# Designing an antibody against a NIPSNAP domain-containing protein

The target is a NIPSNAP domain-containing protein from an unclassified Chloroflexota bacterium.

Target sequence: MATAVAPERRTETTSLDDERPWTLGSVWAVDFIRVKEGQDIEYARRLADTWKKMLDEQTKQGVVLSYKILTGMPSSRDDFTHLLMIEFPNYAALDQREKFDSSVKKVFGSLENVQEMFRKRQEVREAIGSRLMREVRFKER

Starting antibody, heavy and light variable domains, each numbered sequentially along its chain: VH: QVQLQESGPGLVKPSETLSLTCAVSGHGFFGDYVLGWIRQPPGRGLEWIGSILFYVPYLTNPSLKSRATISVDTSKNQFSLKLNSVTAADTAVYYCARNHDKSFAFAYWGQGTLVTVSS VL: DIQLTQSPSFLSASVGDRVTIICRASQGIKDYLAWYQQKPGKAPKLLIYAADKLQSGVPSRFSGSGSGTEFTLTISSLQPEDFATYYCQQYKGLPWTFGQGTKVEIK

Computed backbone of the complex, before any changes:
Amino acid sequence: MATAVAPERRTETTSLDDERPWTLGSVWAVDFIRVKEGQDIEYARRLADTWKKMLDEQTKQGVVLSYKILTGMPSSRDDFTHLLMIEFPNYAALDQREKFDSSVKKVFGSLENVQEMFRKRQEVREAIGSRLMREVRFKER
Amino acid sequence: QVQLQESGPGLVKPSETLSLTCAVSGHGFFGDYVLGWIRQPPGRGLEWIGSILFYVPYLTNPSLKSRATISVDTSKNQFSLKLNSVTAADTAVYYCARNHDKSFAFAYWGQGTLVTVSS
Amino acid sequence: DIQLTQSPSFLSASVGDRVTIICRASQGIKDYLAWYQQKPGKAPKLLIYAADKLQSGVPSRFSGSGSGTEFTLTISSLQPEDFATYYCQQYKGLPWTFGQGTKVEIK
């Protein structure tokens, strides 16, 4: 039963998903960061104290699948130096309010501490951009 | 540069649900950012309704506690407000906003949308 | 709840005047305070964050000062386009709250 031709007798068919050579996988939050000159070690320490602890807790609770930090030589002085990447199983994982509230309390204790962490990060880096992205995988065959 | 735009019905009947959506464009929709809903009754001051803080959690003004729901559609870069059981006291201009790059102060605002609660 | 009280609620001034608006918090909020300008029919515009830091693109005649419980917004030389309502806002504690506003009229 081909949808090919005259089709319209077989109307429903073609969604872009059916035609694509890949399927959709995890959702990735990707932050594009320019770390200020001379601040790489300090930024790494601040991430280890806050970002990593938060994500380790959210991984335990099943909200986060994995996380990565990539570093590299920027294409120009104005470009990013770091990618902070967080893998979620799907978009719905981003709506787990109770688990996030528990993680915030456990890691930071208070909203004021979250604000201080945010402020301290901005001292050593500039956030250039942020995107949610969807992993794709080639279909077998 | 972040841009925000509210949308939704401008007229809602008493006891029904007010439903608004904010479309966010440009860089910085996600990450370490705060997205909020703020309202302003005509001729009155500003009231914070609630916010999304980092990766999903909703913070809601206790005065609106069980009536307000904030949700996210991350595939569309949108977040929404639903306010149940509205009365004339909920008539206001509703704004969505995002925080400043260096603080939780709201630096980026939508243009606002008036919602009138009237039979 | 942390209440913010602005003074004065209303003021009238001439172009070129130095204008001072005070925001008082019912409890200490460190420097977690913002100032906004709002013109009729428009969204609020951020002027000052962290009590004393000028937002990008805001004219340098605007400045903020203070910490803890008392904060000041100053316009060093009032311009015709500064006719607006000004709000302070605290973001130290939930619920986040705004002052009642100060309406500035230009004579």

Nothing here was measured in a lab: the structures are computed models, and each effect was called from a structure prediction model's own score for the interface.

## Heavy Val56 to leucine, Tyr58 to threonine, Asp101 to glutamate, Ser103 to glutamate

The way I see it, leucine in place of heavy Val56, threonine in place of Tyr58, and glutamate in place of both Asp101 and Ser103 was a predicted gain for binding. Val56 had made only slight contact with the target, whereas Leu56 packed against the target's Val104 and Val114. Thr58 gave up Tyr58's packing and backbone hydrogen bond at the target's Arg97. Glu101 stayed as peripheral as Asp101, but Glu103 formed a salt bridge with the target's Arg119, where Ser103 had done little. Opposite charges probably helped there, though the four changes can't be separated. All four were carried forward into the new reference.

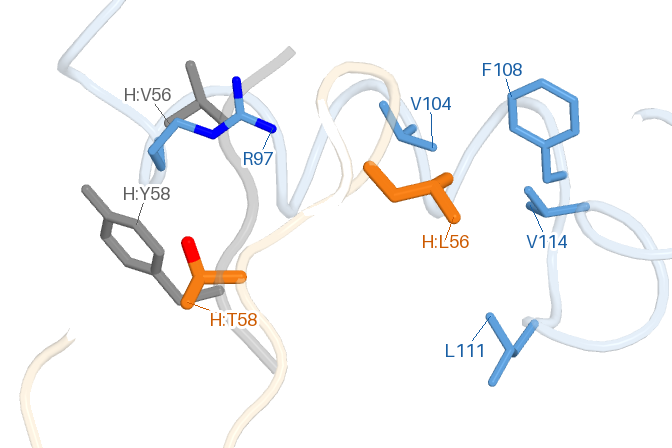
Heavy Leu56 and Thr58 (orange) over the old Val56 and Tyr58 (gray), with the old binder laid onto the new pose and the target's Arg97, Val104, Phe108, Leu111 and Val114 in blue. Throughout, dashed lines are the polar contacts of just the one model drawn; the description keeps to bonds found in a majority of the models.

## Heavy Phe30 to leucine, Asp32 to tryptophan, Leu53 to lysine, Glu103 to glycine

What was modeled in this case was leucine in place of heavy Phe30, tryptophan in place of Asp32, lysine in place of Leu53 and glycine in place of Glu103, and it appeared to impair predicted binding severely. In the reference, Phe30 packed on the target's Leu132, Asp32 formed salt bridges with its Arg121 and Arg125, Leu53 made a backbone hydrogen bond to Arg97, and Glu103 paired with Arg119. The model could not place the new design reliably, so its contacts can't be read. Tryptophan's bulk in place of a small acid is one possible cause. The reference stayed as it was.

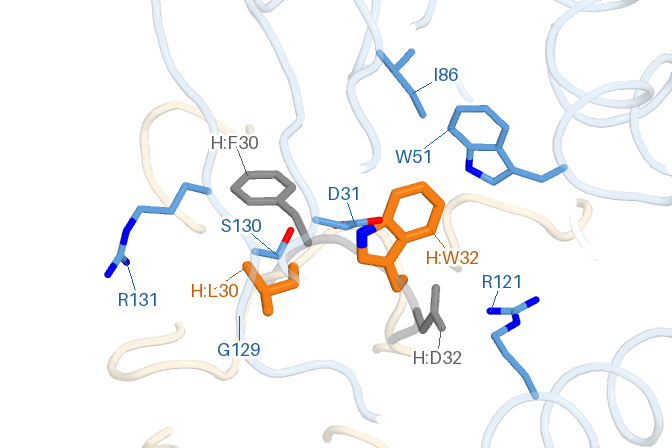
Heavy Trp32 and Leu30 in place of Asp32 and Phe30, with the variant laid onto the earlier design's pose and the target's Asp31, Trp51, Ile86, Arg121, Gly129, Ser130 and Arg131 drawn.

## Heavy Tyr55 to serine, light Asp31 to tyrosine

Our calculations indicated that serine in place of heavy Tyr55, with tyrosine in place of light Asp31, disfavored complex formation with the target. Heavy Tyr55 had packed on the target's Met54 and hydrogen-bonded to its Asp31; Ser55 was left with only glancing contact. On the light chain, Tyr31 exchanged a salt bridge with the target's Arg119 for a hydrogen bond and packing. Serine is probably too small to cover what tyrosine did, but the light-chain change may have contributed. The reference was kept.

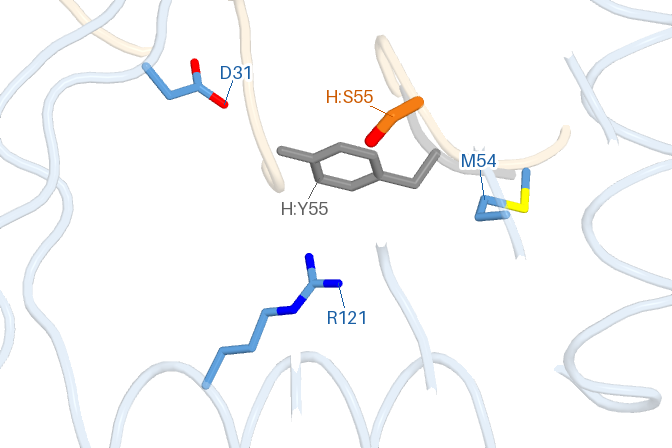
Heavy Ser55 in place of Tyr55, with the target's Asp31, Met54 and Arg121 drawn.

## Heavy Ile52 to tryptophan, Leu53 to methionine, Asn99 to phenylalanine, light Tyr32 to asparagine

Once the variant with tryptophan in place of heavy Ile52, methionine in place of Leu53, phenylalanine in place of Asn99 and asparagine in place of light Tyr32 was adopted, the binder was predicted to bind the target far more loosely. Heavy Ile52 and Asn99 had only brushed the target, Leu53 had supplied a backbone hydrogen bond to its Arg97, and light Tyr32 had packed on its Gln115 and Arg119. No trustworthy placement emerged to show what replaced those contacts. Two added bulky rings may have been hard to accommodate. The reference did not change.

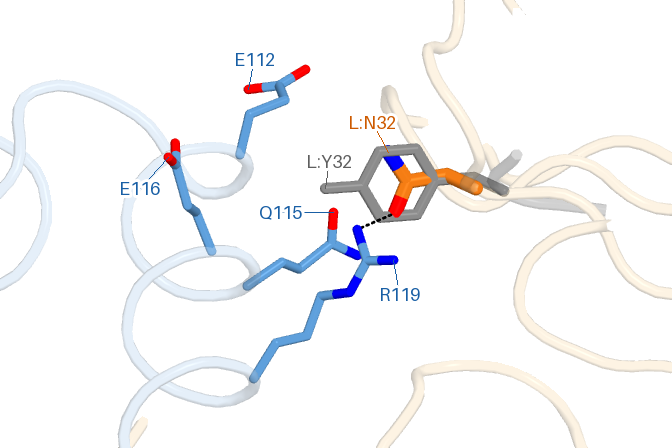
Light Asn32 in place of Tyr32, with the target's Glu112, Gln115, Glu116 and Arg119 drawn.

## Heavy Tyr55 to arginine, Lys102 to tyrosine

The way I see it, arginine in place of heavy Tyr55, with tyrosine in place of Lys102, was a predicted non-event for binding. Arg55 left the target's Asp31 and Met54 and packed on its Ile86 and Phe100 instead. Tyr102 kept Lys102's packing on Gln122, added Phe118 and Arg121, and gained backbone hydrogen bonds to Gln115 and Arg119. Elsewhere, heavy Asp32 lost its salt bridge with Arg125 and Leu56 its packing on Val114. Gains and losses seem to have roughly cancelled. The reference remained in place.

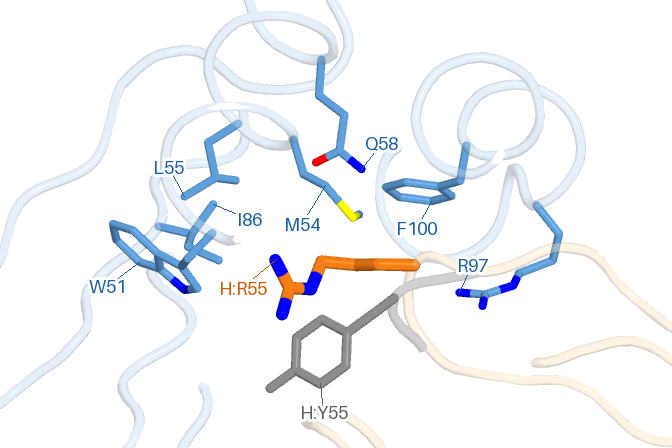
Heavy Arg55 in place of Tyr55, with the target's Trp51, Met54, Leu55, Gln58, Ile86, Arg97 and Phe100 drawn.

## Heavy Phe30 to asparagine, Pro57 to arginine, light Lys30 to tyrosine, light Tyr32 to serine

What was modeled in this case was asparagine in place of heavy Phe30, arginine in place of Pro57, tyrosine in place of light Lys30 and serine in place of light Tyr32, and it appeared to impair predicted binding to the target by a wide margin. Before, heavy Phe30 packed on the target's Leu132 and Pro57 on its Asp101 and Val104, while light Lys30 formed a salt bridge with Glu112 and light Tyr32 packed on Gln115 and Arg119. The new pose was too uncertain to interpret. Losing the lysine's charge opposite Glu112 may have contributed. The reference was retained.

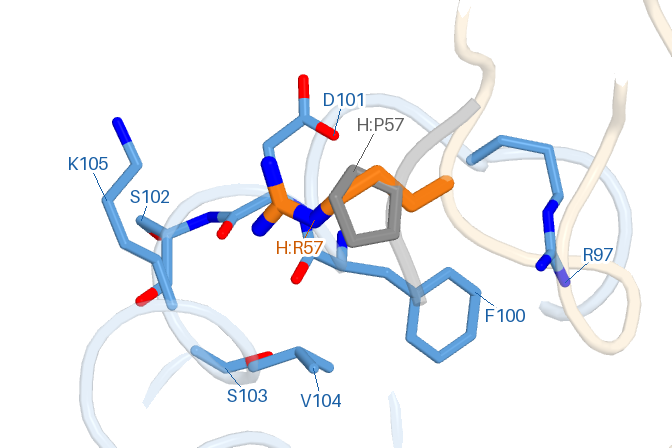
Heavy Arg57 in place of Pro57, with the variant laid onto the earlier design's pose and the target's Arg97, Phe100, Asp101, Ser102, Ser103, Val104 and Lys105 drawn.

## Heavy Glu103 to tryptophan, light Asp31 to serine, light Leu94 to methionine, light Trp96 to methionine

Our calculations indicated that tryptophan in place of heavy Glu103, serine in place of light Asp31, and methionine in place of both light Leu94 and light Trp96 strongly disfavored complex formation with the target. Heavy Glu103 and light Asp31 had both formed salt bridges with the target's Arg119. Trp103 still packed on that arginine, but Ser31 had no lasting contact. Met94 loosened its hold on Leu111, while Met96 packed on it. Removing both acids facing Arg119 is the likeliest explanation. The reference stood.

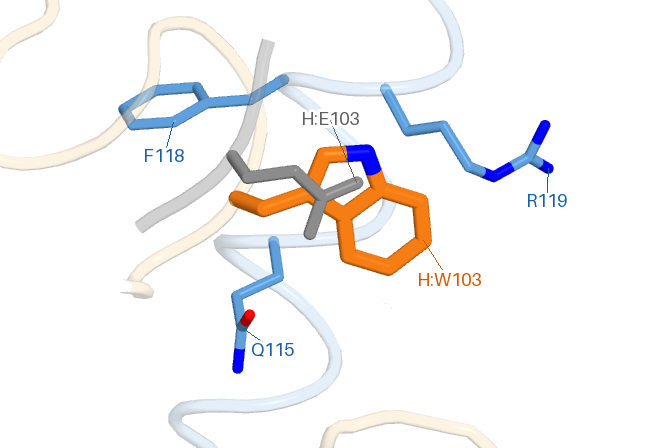
Heavy Trp103 in place of Glu103, with the target's Gln115, Phe118 and Arg119 drawn.

## Heavy Leu53 to serine, Lys102 to serine

Once the variant with serine in place of both heavy Leu53 and heavy Lys102 was adopted, the binder was predicted to bind the target more tightly. Ser53 lost Leu53's backbone hydrogen bond to the target's Arg97. Ser102 kept packing on Gln122, added Arg119, and made a backbone hydrogen bond to Gln115. Nearby, heavy Phe30 moved its packing from Leu132 to Phe88, and Gly28 gained a backbone hydrogen bond to Ser130. A small side chain at 102 may suit this spot, but the two changes were not tested apart. Both were carried forward, making this design the new reference.

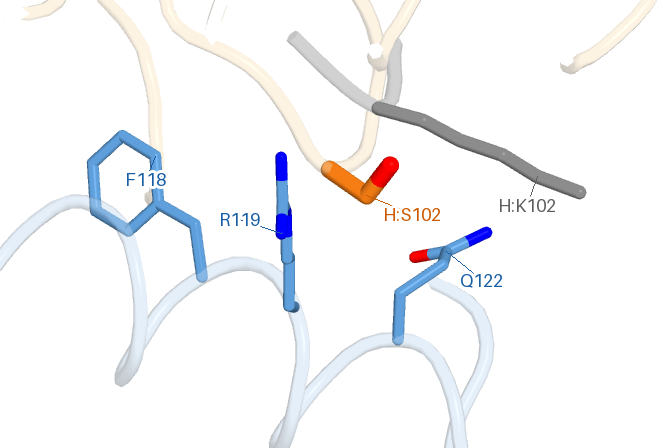
Heavy Ser102 in place of Lys102, with the target's Phe118, Arg119 and Gln122 drawn.

## Heavy Leu56 to valine, Ser102 to histidine

The way I see it, valine in place of heavy Leu56, with histidine in place of Ser102, was a predicted loss for binding. Leu56 had packed on the target's Phe108, Leu111 and Val114; Val56 held only Leu111. His102 kept the backbone hydrogen bond to Gln115 and the packing on Gln122, but exchanged Arg119 for Phe118. The shorter valine probably covered less of the nonpolar patch, though histidine may share the blame. The reference was unchanged.

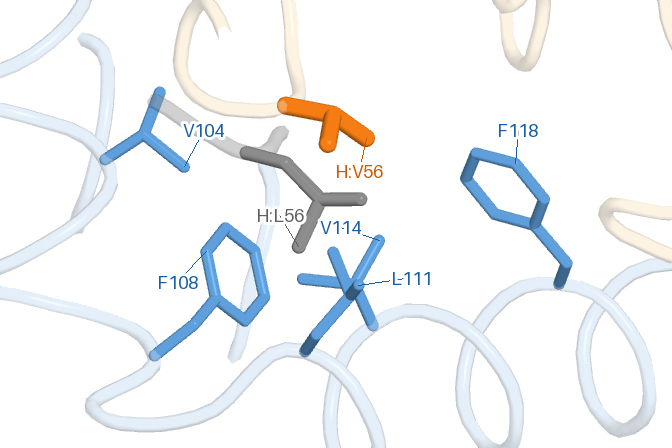
Heavy Val56 in place of Leu56, with the target's Val104, Phe108, Leu111, Val114 and Phe118 drawn.

## Heavy Glu101 to glutamine, light Ala50 to threonine

What was modeled in this case was glutamine in place of heavy Glu101 and threonine in place of light Ala50, and it appeared to leave predicted binding to the target unaffected. Gln101 packed on the target's Gln122 just as Glu101 had, and light Thr50 stayed at the fringe near Arg119, like the alanine before it. Glutamine's size is close to glutamate's, which may be why the loss of charge mattered little. The reference was not replaced.

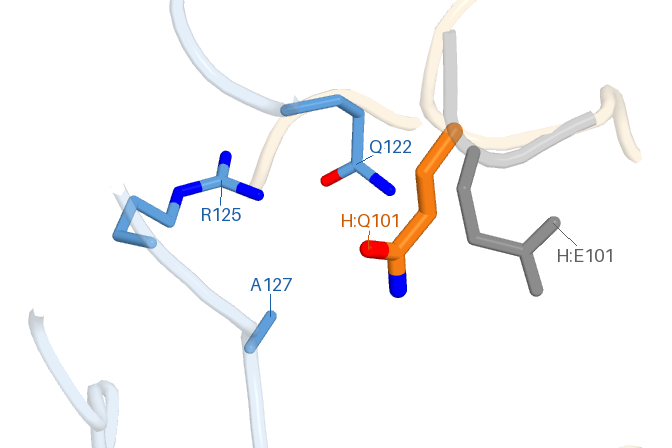
Heavy Gln101 in place of Glu101, with the target's Gln122, Arg125 and Ala127 drawn.

## Heavy Pro57 to alanine, Glu101 to serine

Our calculations indicated that alanine in place of heavy Pro57, with serine in place of Glu101, disfavored complex formation with the target. Pro57 had packed on the target's Val104, Lys105 and Phe108; Ala57 touched Asp101 instead. Ser101 exchanged packing on Gln122 for a hydrogen bond to it. Heavy Leu56 also lost Phe108. Alanine's smaller surface is a plausible reason, with serine's part unresolved. The reference held.

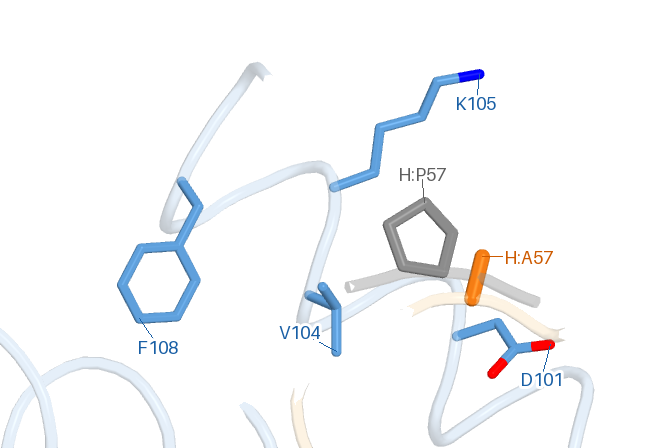
Heavy Ala57 in place of Pro57, with the target's Asp101, Val104, Lys105 and Phe108 drawn.

## Heavy Phe30 to methionine, Pro57 to isoleucine, Glu101 to arginine, light Gly93 to aspartate

Once the variant with methionine in place of heavy Phe30, isoleucine in place of Pro57, arginine in place of Glu101 and aspartate in place of light Gly93 was adopted, the binder was predicted to bind the target more loosely. Met30 left the target's Ala29, Phe88 and Leu94 for Ser130 and Leu132. Ile57 kept Val104 and gained a backbone hydrogen bond to Arg97, but lost Lys105 and Phe108. Arg101 still packed on Gln122, and light Asp93 made no lasting contact. The whole pose moved, so the contacts don't single out a cause. The reference carried on.

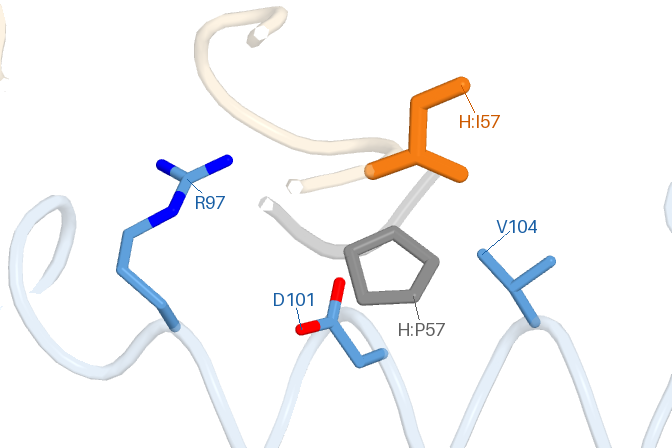
Heavy Ile57 in place of Pro57, with the old binder laid onto the new pose and the target's Arg97, Asp101 and Val104 drawn.

## Heavy Asp32 to asparagine, light Lys92 to valine

The way I see it, asparagine in place of heavy Asp32, with valine in place of light Lys92, was a predicted non-event for binding. Asn32 replaced salt bridges to the target's Arg121 and Arg125 with hydrogen bonds to the same residues, and its side chain also bonded to the backbone of Phe118. Light Val92 lost a salt bridge with Glu112 and only grazed Leu111. Asparagine, similar in size and still polar, probably preserved much of the aspartate's role. The reference stayed put.

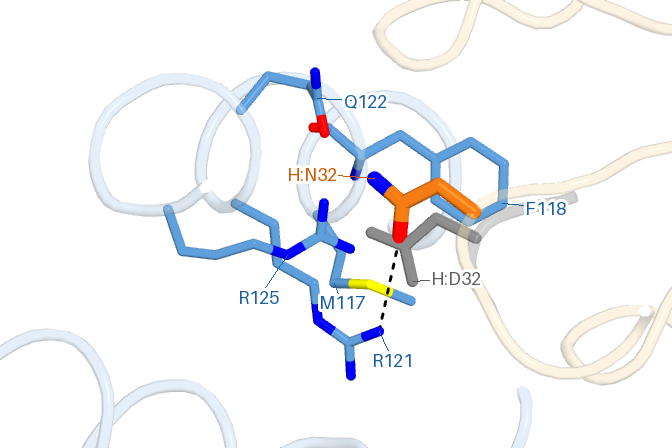
Heavy Asn32 in place of Asp32, with the target's Met117, Phe118, Arg121, Gln122 and Arg125 drawn.

## Heavy His27 to tyrosine, Tyr55 to leucine, light Tyr32 to valine, light Gly93 to asparagine

What was modeled in this case was tyrosine in place of heavy His27, leucine in place of Tyr55, valine in place of light Tyr32 and asparagine in place of light Gly93, and it appeared to leave predicted binding to the target unaffected. Leu55 kept packing on the target's Phe118 but lost Met117 and Arg121. Light Val32 gave up hydrogen bonds to Glu112 and Glu116 and most of its packing. Light Asn93 remained marginal. Tyr27, however, packed on Ile128 and Gly129, where His27 had made little contact, and this may have offset the losses. The reference was kept on.

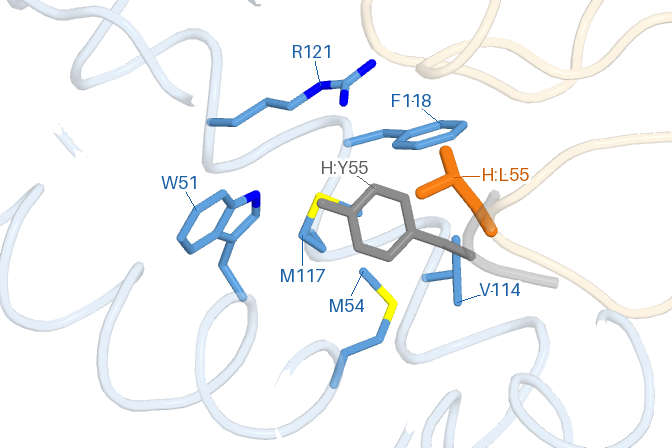
Heavy Leu55 in place of Tyr55, with the target's Trp51, Met54, Val114, Met117, Phe118 and Arg121 drawn.

## Heavy Gly26 to serine, Phe54 to isoleucine, Leu56 to tyrosine, light Gly93 to proline

Our calculations indicated that serine in place of heavy Gly26, isoleucine in place of Phe54, tyrosine in place of Leu56 and proline in place of light Gly93 disfavored complex formation with the target. Phe54 had packed on the target's Met54, Ile86 and Phe100; Ile54 lost all three and kept only a backbone hydrogen bond to Arg97. Tyr56 held Val114 and reached Met117 and Phe118, but left Phe108 and Leu111. Ser26 and light Pro93 lost the slight contacts of the glycines. Isoleucine, smaller and without a ring, may have filled Phe54's place poorly. The reference persisted.

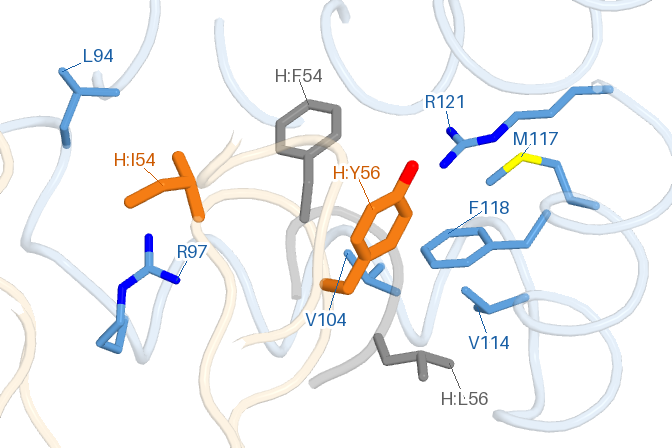
Heavy Tyr56 and Ile54 in place of Leu56 and Phe54, with the target's Leu94, Arg97, Val104, Val114, Met117, Phe118 and Arg121 drawn.

## Heavy Ser102 to phenylalanine, light Tyr91 to histidine

Once the variant with phenylalanine in place of heavy Ser102 and histidine in place of light Tyr91 was adopted, the binder was predicted to bind the target more loosely. Phe102 still packed on the target's Gln122 but lost the backbone hydrogen bond to Gln115 and the packing on Arg119. Light His91 exchanged packing on Gln115 for a hydrogen bond. A large nonpolar ring may be a poor match for these polar neighbors, though histidine's effect is not isolated. The reference was left alone.

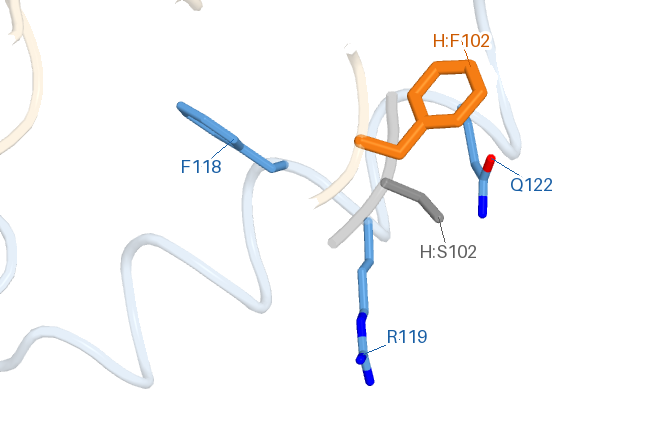
Heavy Phe102 in place of Ser102, with the target's Phe118, Arg119 and Gln122 drawn.

## Heavy Tyr55 to methionine, light Asp31 to glutamate

The way I see it, methionine in place of heavy Tyr55, with glutamate in place of light Asp31, was a predicted non-event for binding. Met55 kept packing on the target's Met117 and Phe118 but lost the packing and hydrogen bond at Arg121. Light Glu31 preserved the salt bridge with Arg119, though it also sat near the like-charged Glu116. Keeping the negative charge probably helped to hold binding level. The reference was again unchanged.

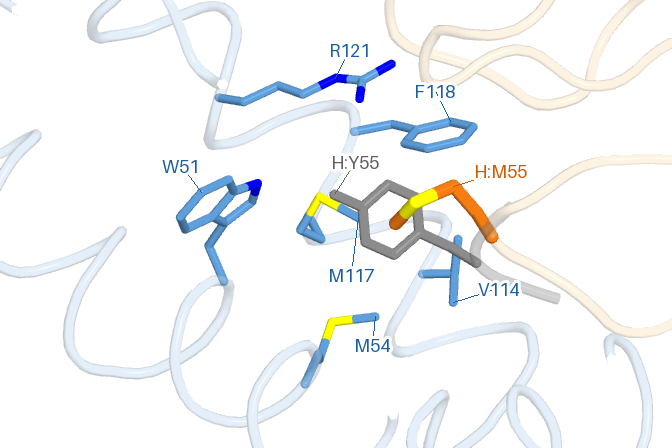
Heavy Met55 in place of Tyr55, with the target's Trp51, Met54, Val114, Met117, Phe118 and Arg121 drawn.

## The best design

The best design overall was the one that brought in heavy Ser53 and Ser102 on top of Leu56, Thr58, Glu101 and Glu103. It was predicted to bind far better than the starting antibody.

Final antibody, heavy and light variable domains: VH: QVQLQESGPGLVKPSETLSLTCAVSGHGFFGDYVLGWIRQPPGRGLEWIGSISFYLPTLTNPSLKSRATISVDTSKNQFSLKLNSVTAADTAVYYCARNHESEFAFAYWGQGTLVTVSS VL: DIQLTQSPSFLSASVGDRVTIICRASQGIKDYLAWYQQKPGKAPKLLIYAADKLQSGVPSRFSGSGSGTEFTLTISSLQPEDFATYYCQQYKGLPWTFGQGTKVEIK

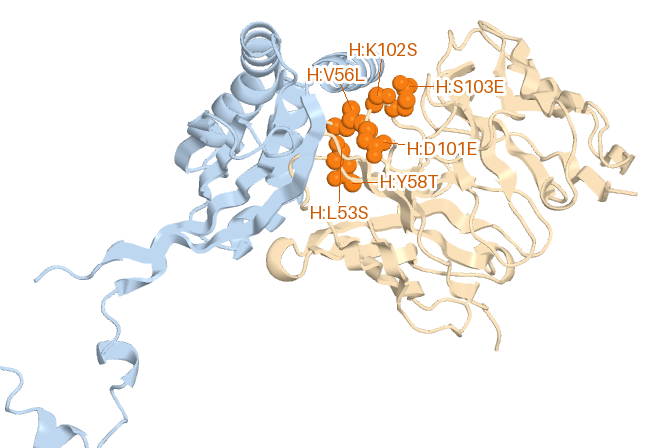
The whole final complex, with the target in pale blue, the binder in pale orange, and the side chains that differ from the start as orange spheres.

## What this target wants from a binder

The predictions favor a nonpolar heavy-chain loop against the target's nonpolar patch. Leu56 covers Phe108, Leu111 and Val114, Pro57 sits beside it, and Phe54 reaches Met54, Ile86 and Phe100. Every replacement tried at these positions in the improved designs came in a weaker design, though always alongside other changes. Phe30 looks similar: polar or smaller substitutes came only in designs that lost ground.

Around that patch, charge matters. The target's Arg119 favors acids, supplied by heavy Glu103 and light Asp31; glutamate also served at light 31. Arg121 and Arg125 suit a small polar residue at heavy 32, either aspartate or asparagine. Light Lys30 pairs with Glu112, while light Lys92, which does the same, seemed more dispensable.

Heavy 102 appears to favor small serine over histidine or phenylalanine. Heavy 55 is forgiving: arginine, leucine and methionine all held level in their combinations, while small serine came with a loss. Heavy 101 tolerated glutamine.

What to avoid, as far as these predictions go, is shrinking the nonpolar contacts, stripping the acids that face Arg119, or putting a bulky ring at heavy 32. Most changes were tried in groups, so these are leanings to test, not settled rules.